The binder covers a largely helical surface of a YbaB/EbfC DNA-binding family protein from Actinoplanes: a long helix near the N terminus, the loop leading into it, a short central loop and a helix near the C terminus. The binder is an 82-residue miniprotein with three helices.

Target sequence: MTGSLLDPDSADSYLRNWQDRVDRAAADTKAMSDRLADLRVTATDDNNLVTVTIDTTGVLHEIHFEERIQRVAPGAVSRAVLAALHTARRAAAARSREIVTETVGDDSPAGRAVAERMEQQLTGSDDHA

Starting binder: DFEKFARKAFKKFSKKLKKLIKKREDPDFIAETFREFLKKNRKKSRKVGRGAELFFIILEALVAEFLEMFEEARRRRRRRRR

A model of the two together, with the target as the first chain:
């Protein structure tokens, strides 16, 4: 681009370039959305009592309890479920960030904004407690 | 679907921006008008759904990059007049 954006004759070239970028971004967003929709993350608690599988929206798809929970206090099982979910959500955020990087790139403000939004959705941005 | 709808919205945005530039409207007014449009629509997109929000975030960032080029061109014009 050799002219100023403020020059009306040069503005058409800049706008055509941005139209092409928007079309590519729409295709990349579709690919990203499809991969995110297919992603499943499985995690366990530290004592291997509970295993959970979630998607990138945080929805629980599967939960498995080891038989030995029958000899564990119900409160400990509850804490194990929450611990497994916490681990799964952090892992899902990391995997979502990888998908965003592979589809829309991590070297642009757009890619960074999407990755931040996904992390907020999965972990709630816990850095202000 | 949302992808086609969002593309049409951006085309309308681009046509309006080109018209304002051809009319030689104040660059600061042009930039602020479109920044406010983006802020408003990003907040609305959060209520529609994840796909819509993600695509609108990308669209907003692309438009913001375009507007920064607009501001940079304005700064270069001022420096050349010294």
């Amino acid at each position: 681009m050799t002219g100023s954006l403020l020059d009306p004759d040069s503005a058409d070239s800049y706008l055509r370039n941005w139209q092409d970028r928007v079309d590519r971004a729409a295709a990349d967003t579709k690919a990203m959305s499809d991969r995110l929709a297919d992603l499943r993350v499985t995690a366990t608690d530290d004592n291997n009592l509970v295993t959970v599988t979630i998607d990138t929206t945080g929805v629980l798809h599967e939960i498995h309890f080891e038989e030995r929970i029958q000899r564990v206090a119900p409160g400990a099982v509850s804490r194990a479920v929450l611990a497994a979910l916490h681990t799964a959500r952090r892992a899902a955020a990391a995997r979502s960030r990888e998908i965003v990087t592979e589809t829309v790139g991590d070297d642009s403000p757009a890619g960074r904004a999407v990755a931040e939004r996904m992390e907020q959705q999965l972990t709630g941005s816990d850095d202000h407690a | 679907d949302f992808e086609k709808f969002a593309r049409k919205a951006f085309k309308k945005f681009s046509k309006k921006l080109k018209k304002l530039i051809k009319k030689r409207e104040d660059p600061d007014f042009i930039a602020e008008t479109f920044r406010e449009f983006l802020k408003k629509n990003r907040k609305k997109s959060r209520k529609v759904g994840r796909g819509a929000e993600l695509f609108f975030i990308i669209l907003e960032a692309l438009v913001a990059e375009f507007l920064e080029m607009f501001e940079e061109a304005r700064r270069r014009r001022r420096r050349r007049r010294r």

All structures and outcomes here come from computation, not from experiment. Each step edits the template, meaning the best design so far.

What happens with K to M at position 22 and E to M at position 65? The design scores level with the template, which stays. In helix 3, binder E65 lay against target W18 and paired with the charge of target R21, whereas uncharged methionine only grazes R21. Binder M22, in helix 1, settles against target P8.

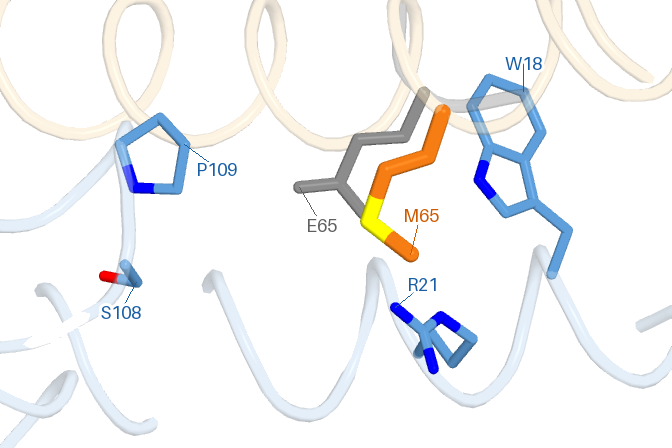
E to M at position 65, with the old side chain gray, the new one orange, and target W18, R21, S108 and P109 blue. Throughout, dashed lines are the polar contacts of just the one model drawn; the discussion ignores those that don't recur across predictions.

How do I to V at position 58 and A to Q at position 61 fare? They come out ahead in the prediction, and both helix 3 edits enter the template. The smaller valine keeps target A110 but releases V114, while the longer glutamine reaches target P109 as well as A110. Wider coverage of the start of this target helix may help, though neither edit is tested alone.

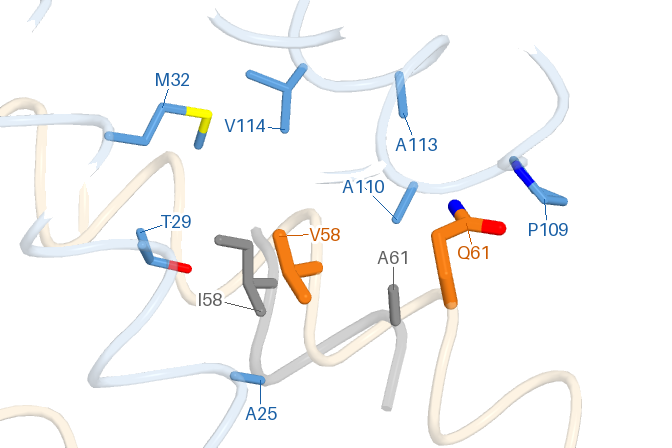
I to V at position 58 and A to Q at position 61, near target P109, A110 and V114.

What about K to Q at position 8 and F to A at position 13, both in helix 1? The predicted effect is neutral, and neither is kept. Position 8 has no lasting contact in either form. Removing the ring at 13 gives up most of its contact with target W18, which suggests that this contact is dispensable.

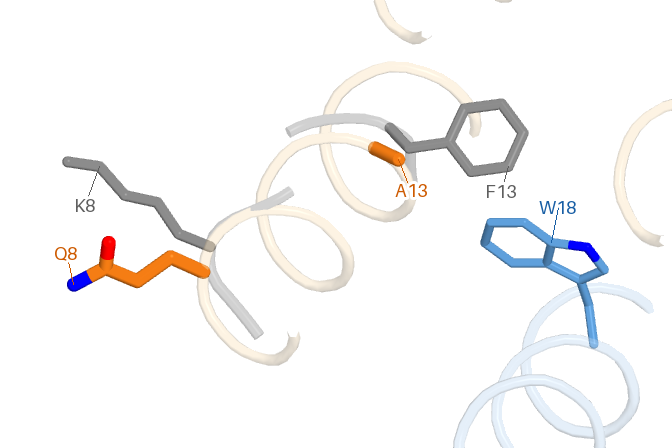
F to A at position 13 and K to Q at position 8, with target W18.

What follows from F to Y at position 2 and F to Q at position 10? The calculation finds little difference, so the template stands. In helix 1, tyrosine keeps target T29 and K30 and adds a hydrogen bond to the backbone of A26. Glutamine retains target V22 and gives up W18, while hydrogen bonding to D23 and the backbone of Q19. The new bonds may merely offset the lost ring.

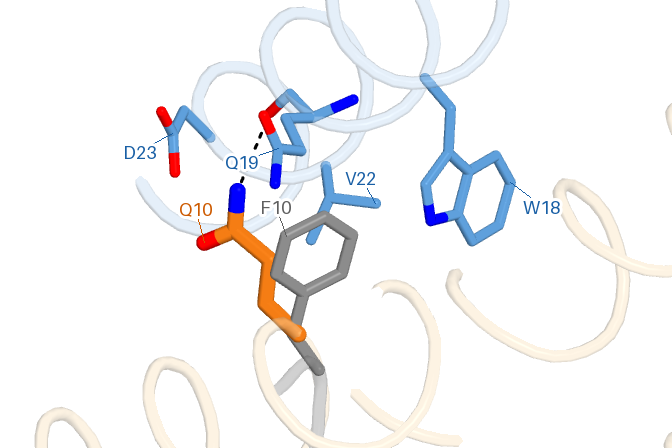
F to Q at position 10, beside target W18, Q19, V22 and D23.

How does the design respond to F to L at position 13 and F to H at position 55? It roughly ties with the template and is set aside. Leucine only brushes target W18. In helix 3, histidine keeps target T29 and exchanges A26 for K30, so a more polar ring seems tolerable here.

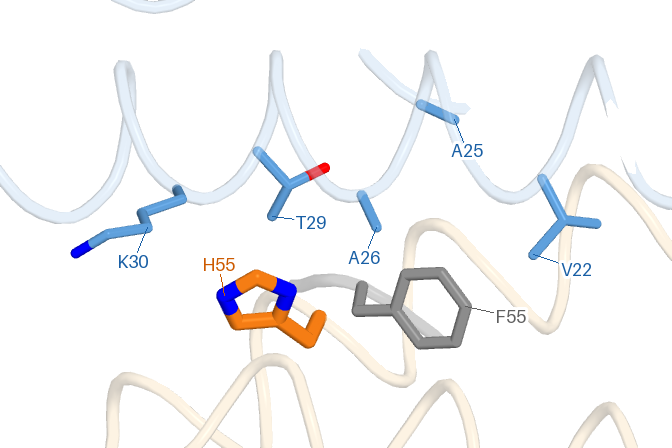
F to H at position 55, facing target A26, T29 and K30.

And F to L at position 10 with F to Y at position 55? The prediction is about even, and the template is unchanged. Leucine holds target W18 and V22 but not Q19, and tyrosine holds target T29 but not A26. Both remain bulky, which may preserve enough of the packing.

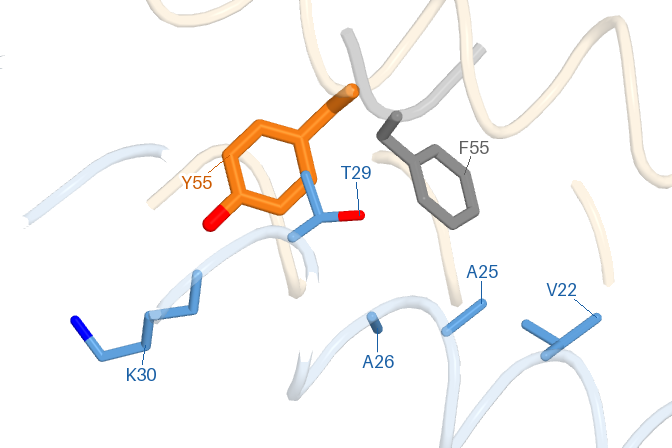
F to Y at position 55, with target A25, A26 and T29.

What does L to Y at position 62 do? It is favored by the calculation and joins the template. Leucine at this helix 3 site touched target V22. Tyrosine lies along target R24, A25 and D28, hydrogen bonds to D28, and makes a backbone hydrogen bond to target R21. The gain belongs to this single edit, plausibly because a ring with a hydroxyl suits a partly polar stretch of helix.

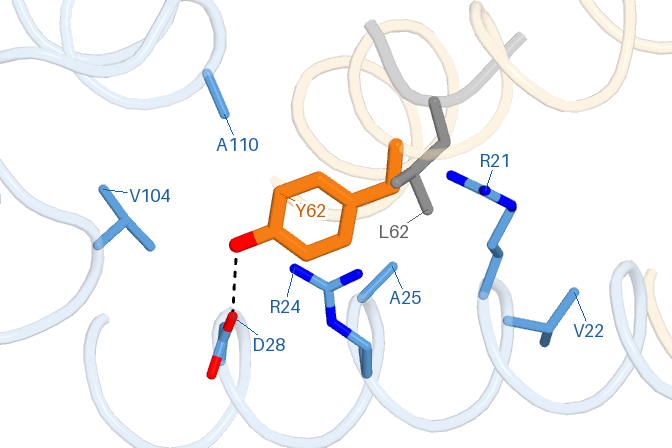
L to Y at position 62, among target R21, V22, R24, A25 and D28.

Where do F to L at position 2 and R to K at position 50 lead? The design scores far below the template and is dropped. Leucine loses the ring's hold on target T29 and K30. Binder R50, in helix 3, hydrogen bonded to target T56, including its backbone, and rested on M118. Lysine, lacking arginine's broad bonding group, loses these contacts and sits near the like charge of target R117. Either edit could be responsible.

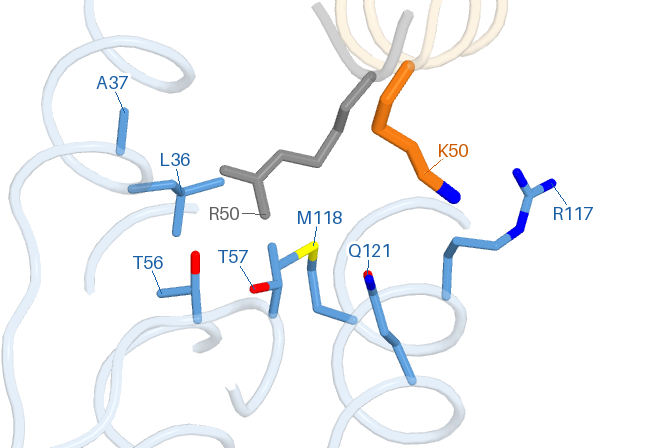
R to K at position 50, near target T56, R117, M118 and Q121.

What comes of F to Y at position 37, in helix 2? The predicted effect is negative, so phenylalanine stays. It only skimmed target W18, and tyrosine makes no stable contact. Binder S14, L17 and F34 also lose W18, hinting that the added hydroxyl acts indirectly through neighbouring residues.

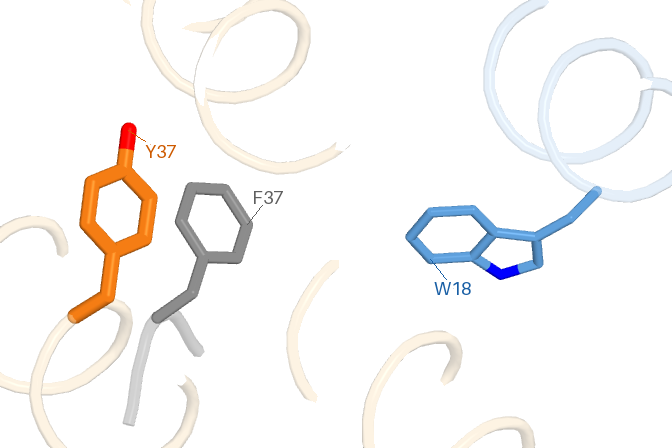
F to Y at position 37, with target W18.

How do L to I at position 17 and R to W at position 80 compare with the template? They are inferior by the score and are discarded. In helix 1, leucine touched target L15 and W18, while isoleucine, branched nearer the backbone, reaches only L15. Position 80 has no settled target contact either way, so the lost packing is the more visible explanation, though unproven.

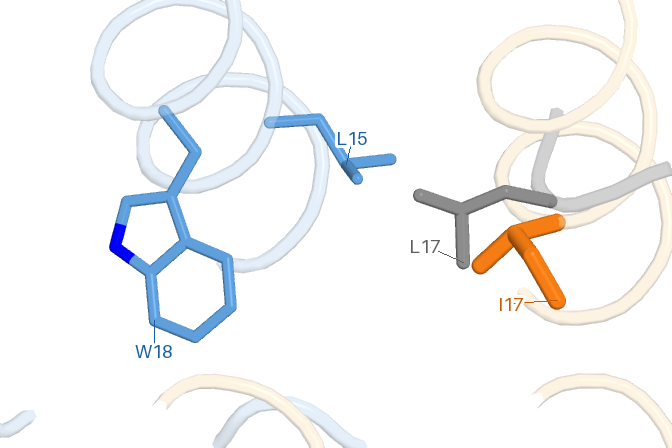
L to I at position 17, beside target L15 and W18.

What is the effect of I to Y at position 30 and R to F at position 80? The pair comes out behind in the prediction and is not kept. Position 30, in helix 2, just grazes target L6 in both forms, and position 80, late in helix 3, stays off the interface. Their own contacts do not explain the result.

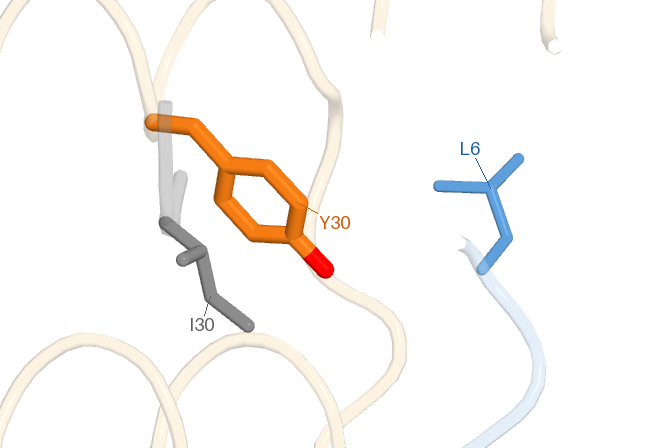
I to Y at position 30, near target L6.

What about R to L at position 24 with M to F at position 69? The calculation strongly disfavors them, and the template holds. Leucine, in a binder loop, gains target L6, and phenylalanine, in helix 3, gains target L5 and firmer contact with Y14. Elsewhere, binder F2 loses target T29, and binder E53 no longer packs against target R117. Added bulk at one end may unsettle the other.

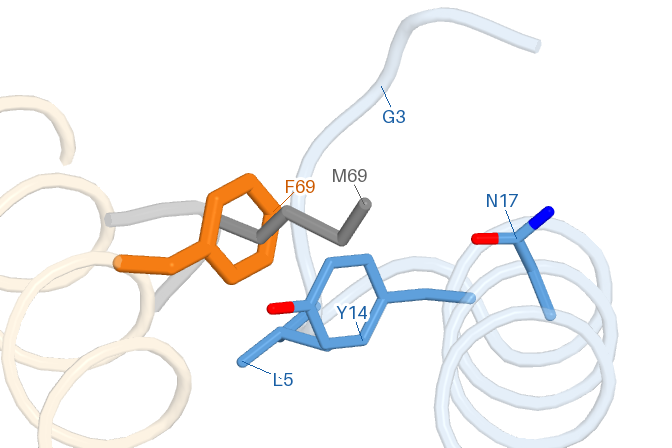
M to F at position 69, with target L5, Y14 and N17.

How do I to F at position 21 and Q to M at position 61 perform? They score below the template and are left out. In helix 1, phenylalanine keeps target A11 and swaps Y14 for L6 and L15. Methionine adds target A113 to P109 and A110. The added nonpolar contacts offer no clear reason for the decline.

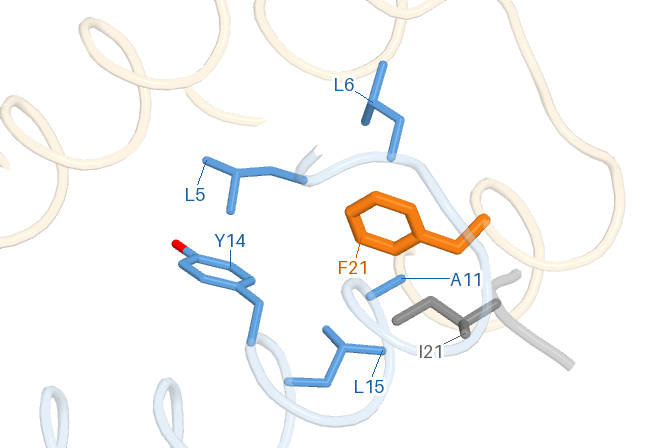
I to F at position 21, among target L6, A11, Y14 and L15.

What results from F to Q at position 13 and F to A at position 55? The predicted effect is strongly negative, and neither is retained. Glutamine leaves target W18. The ring at 55 spanned target A25, A26 and T29, whereas alanine scarcely reaches T29. Earlier templates tolerated losing the ring at 13 and exchanging rings at 55, so the missing bulk at 55 is the likelier cause.

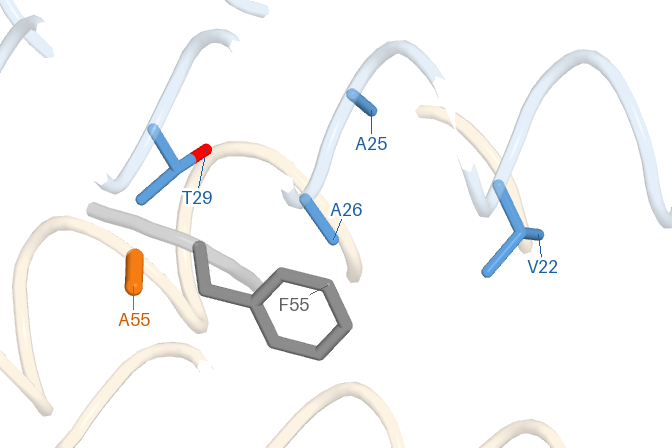
F to A at position 55, facing target V22, A25, A26 and T29.

And E to R at position 53 with R to F at position 77, both in helix 3? The design comes out far behind in the prediction, leaving the template as it is. Binder E53 formed a salt bridge with target R117, and arginine puts a positive charge there instead. Repulsion probably outweighs any benefit from phenylalanine meeting target L6, although the edits are not separated.

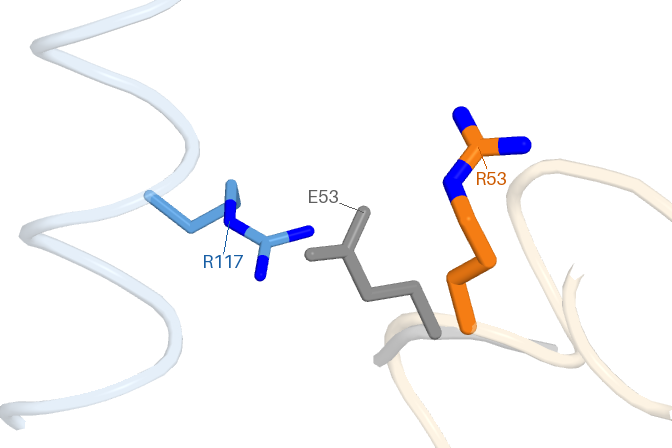
E to R at position 53, opposite target R117.

What happens with F to Y at position 2 and F to I at position 10? The design is far superior by the score and becomes the template. Tyrosine again keeps target T29 and K30 and bonds to the backbone of A26. Isoleucine leaves target W18 and Q19 to sit on V22 and D23, while binder F55 gains target V22. The same tyrosine brought no net gain alongside glutamine at 10, so the benefit may depend on isoleucine, on the pairing, or on binder Y62, adopted in between.

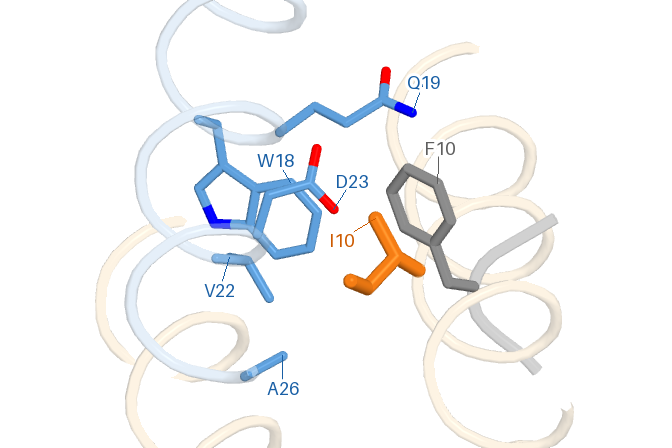
F to I at position 10, beside target W18, Q19, V22 and D23.

This design is the best overall, scoring far above the start with a confidently predicted interface. It carries the binder substitutions Y2, I10, V58, Q61 and Y62.

Final binder: DYEKFARKAIKKFSKKLKKLIKKREDPDFIAETFREFLKKNRKKSRKVGRGAELFFIVLEQYVAEFLEMFEEARRRRRRRRR

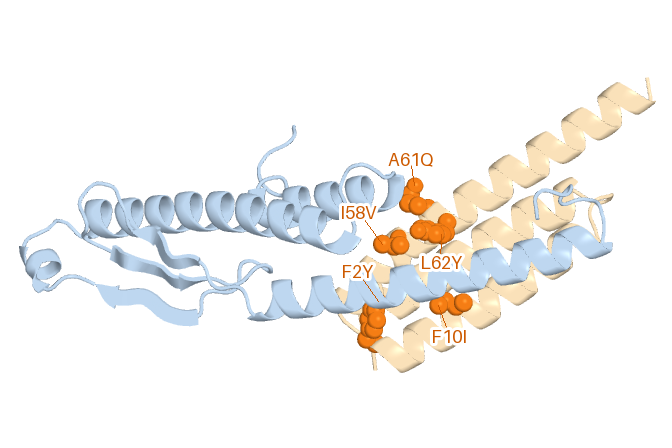
The final complex, with the target pale blue, the binder pale orange, and side chains that differ from the start as orange spheres.

Along the target's long helix, from W18 to K30, the predictions favor rings at binder positions 2, 55 and 62, with tyrosine at 2 best accompanied by isoleucine at 10. Tyrosine at 62 is the only gain traced to one edit, and in the final model it lies against target W18, R21, V22 and A25. Binder L17, I21, F66, M69 and F70 supply nonpolar cover for target residues between L5 and W18.

On the target's C-terminal helix, the predictions favor binder V58 with Q61 near target P109 and A110, beside the unedited nonpolar binder residues L54 and I57. They also favor keeping glutamate at 53 opposite target R117 and arginine at 50 bonded to the loop at target T56. Judging from paired edits, avoid a positive charge at 53, lysine at 50, loss of the ring at 2 or 55, and extra aromatic bulk at 21 or 69. Added hydrophobic contact alone does not ensure better predicted binding.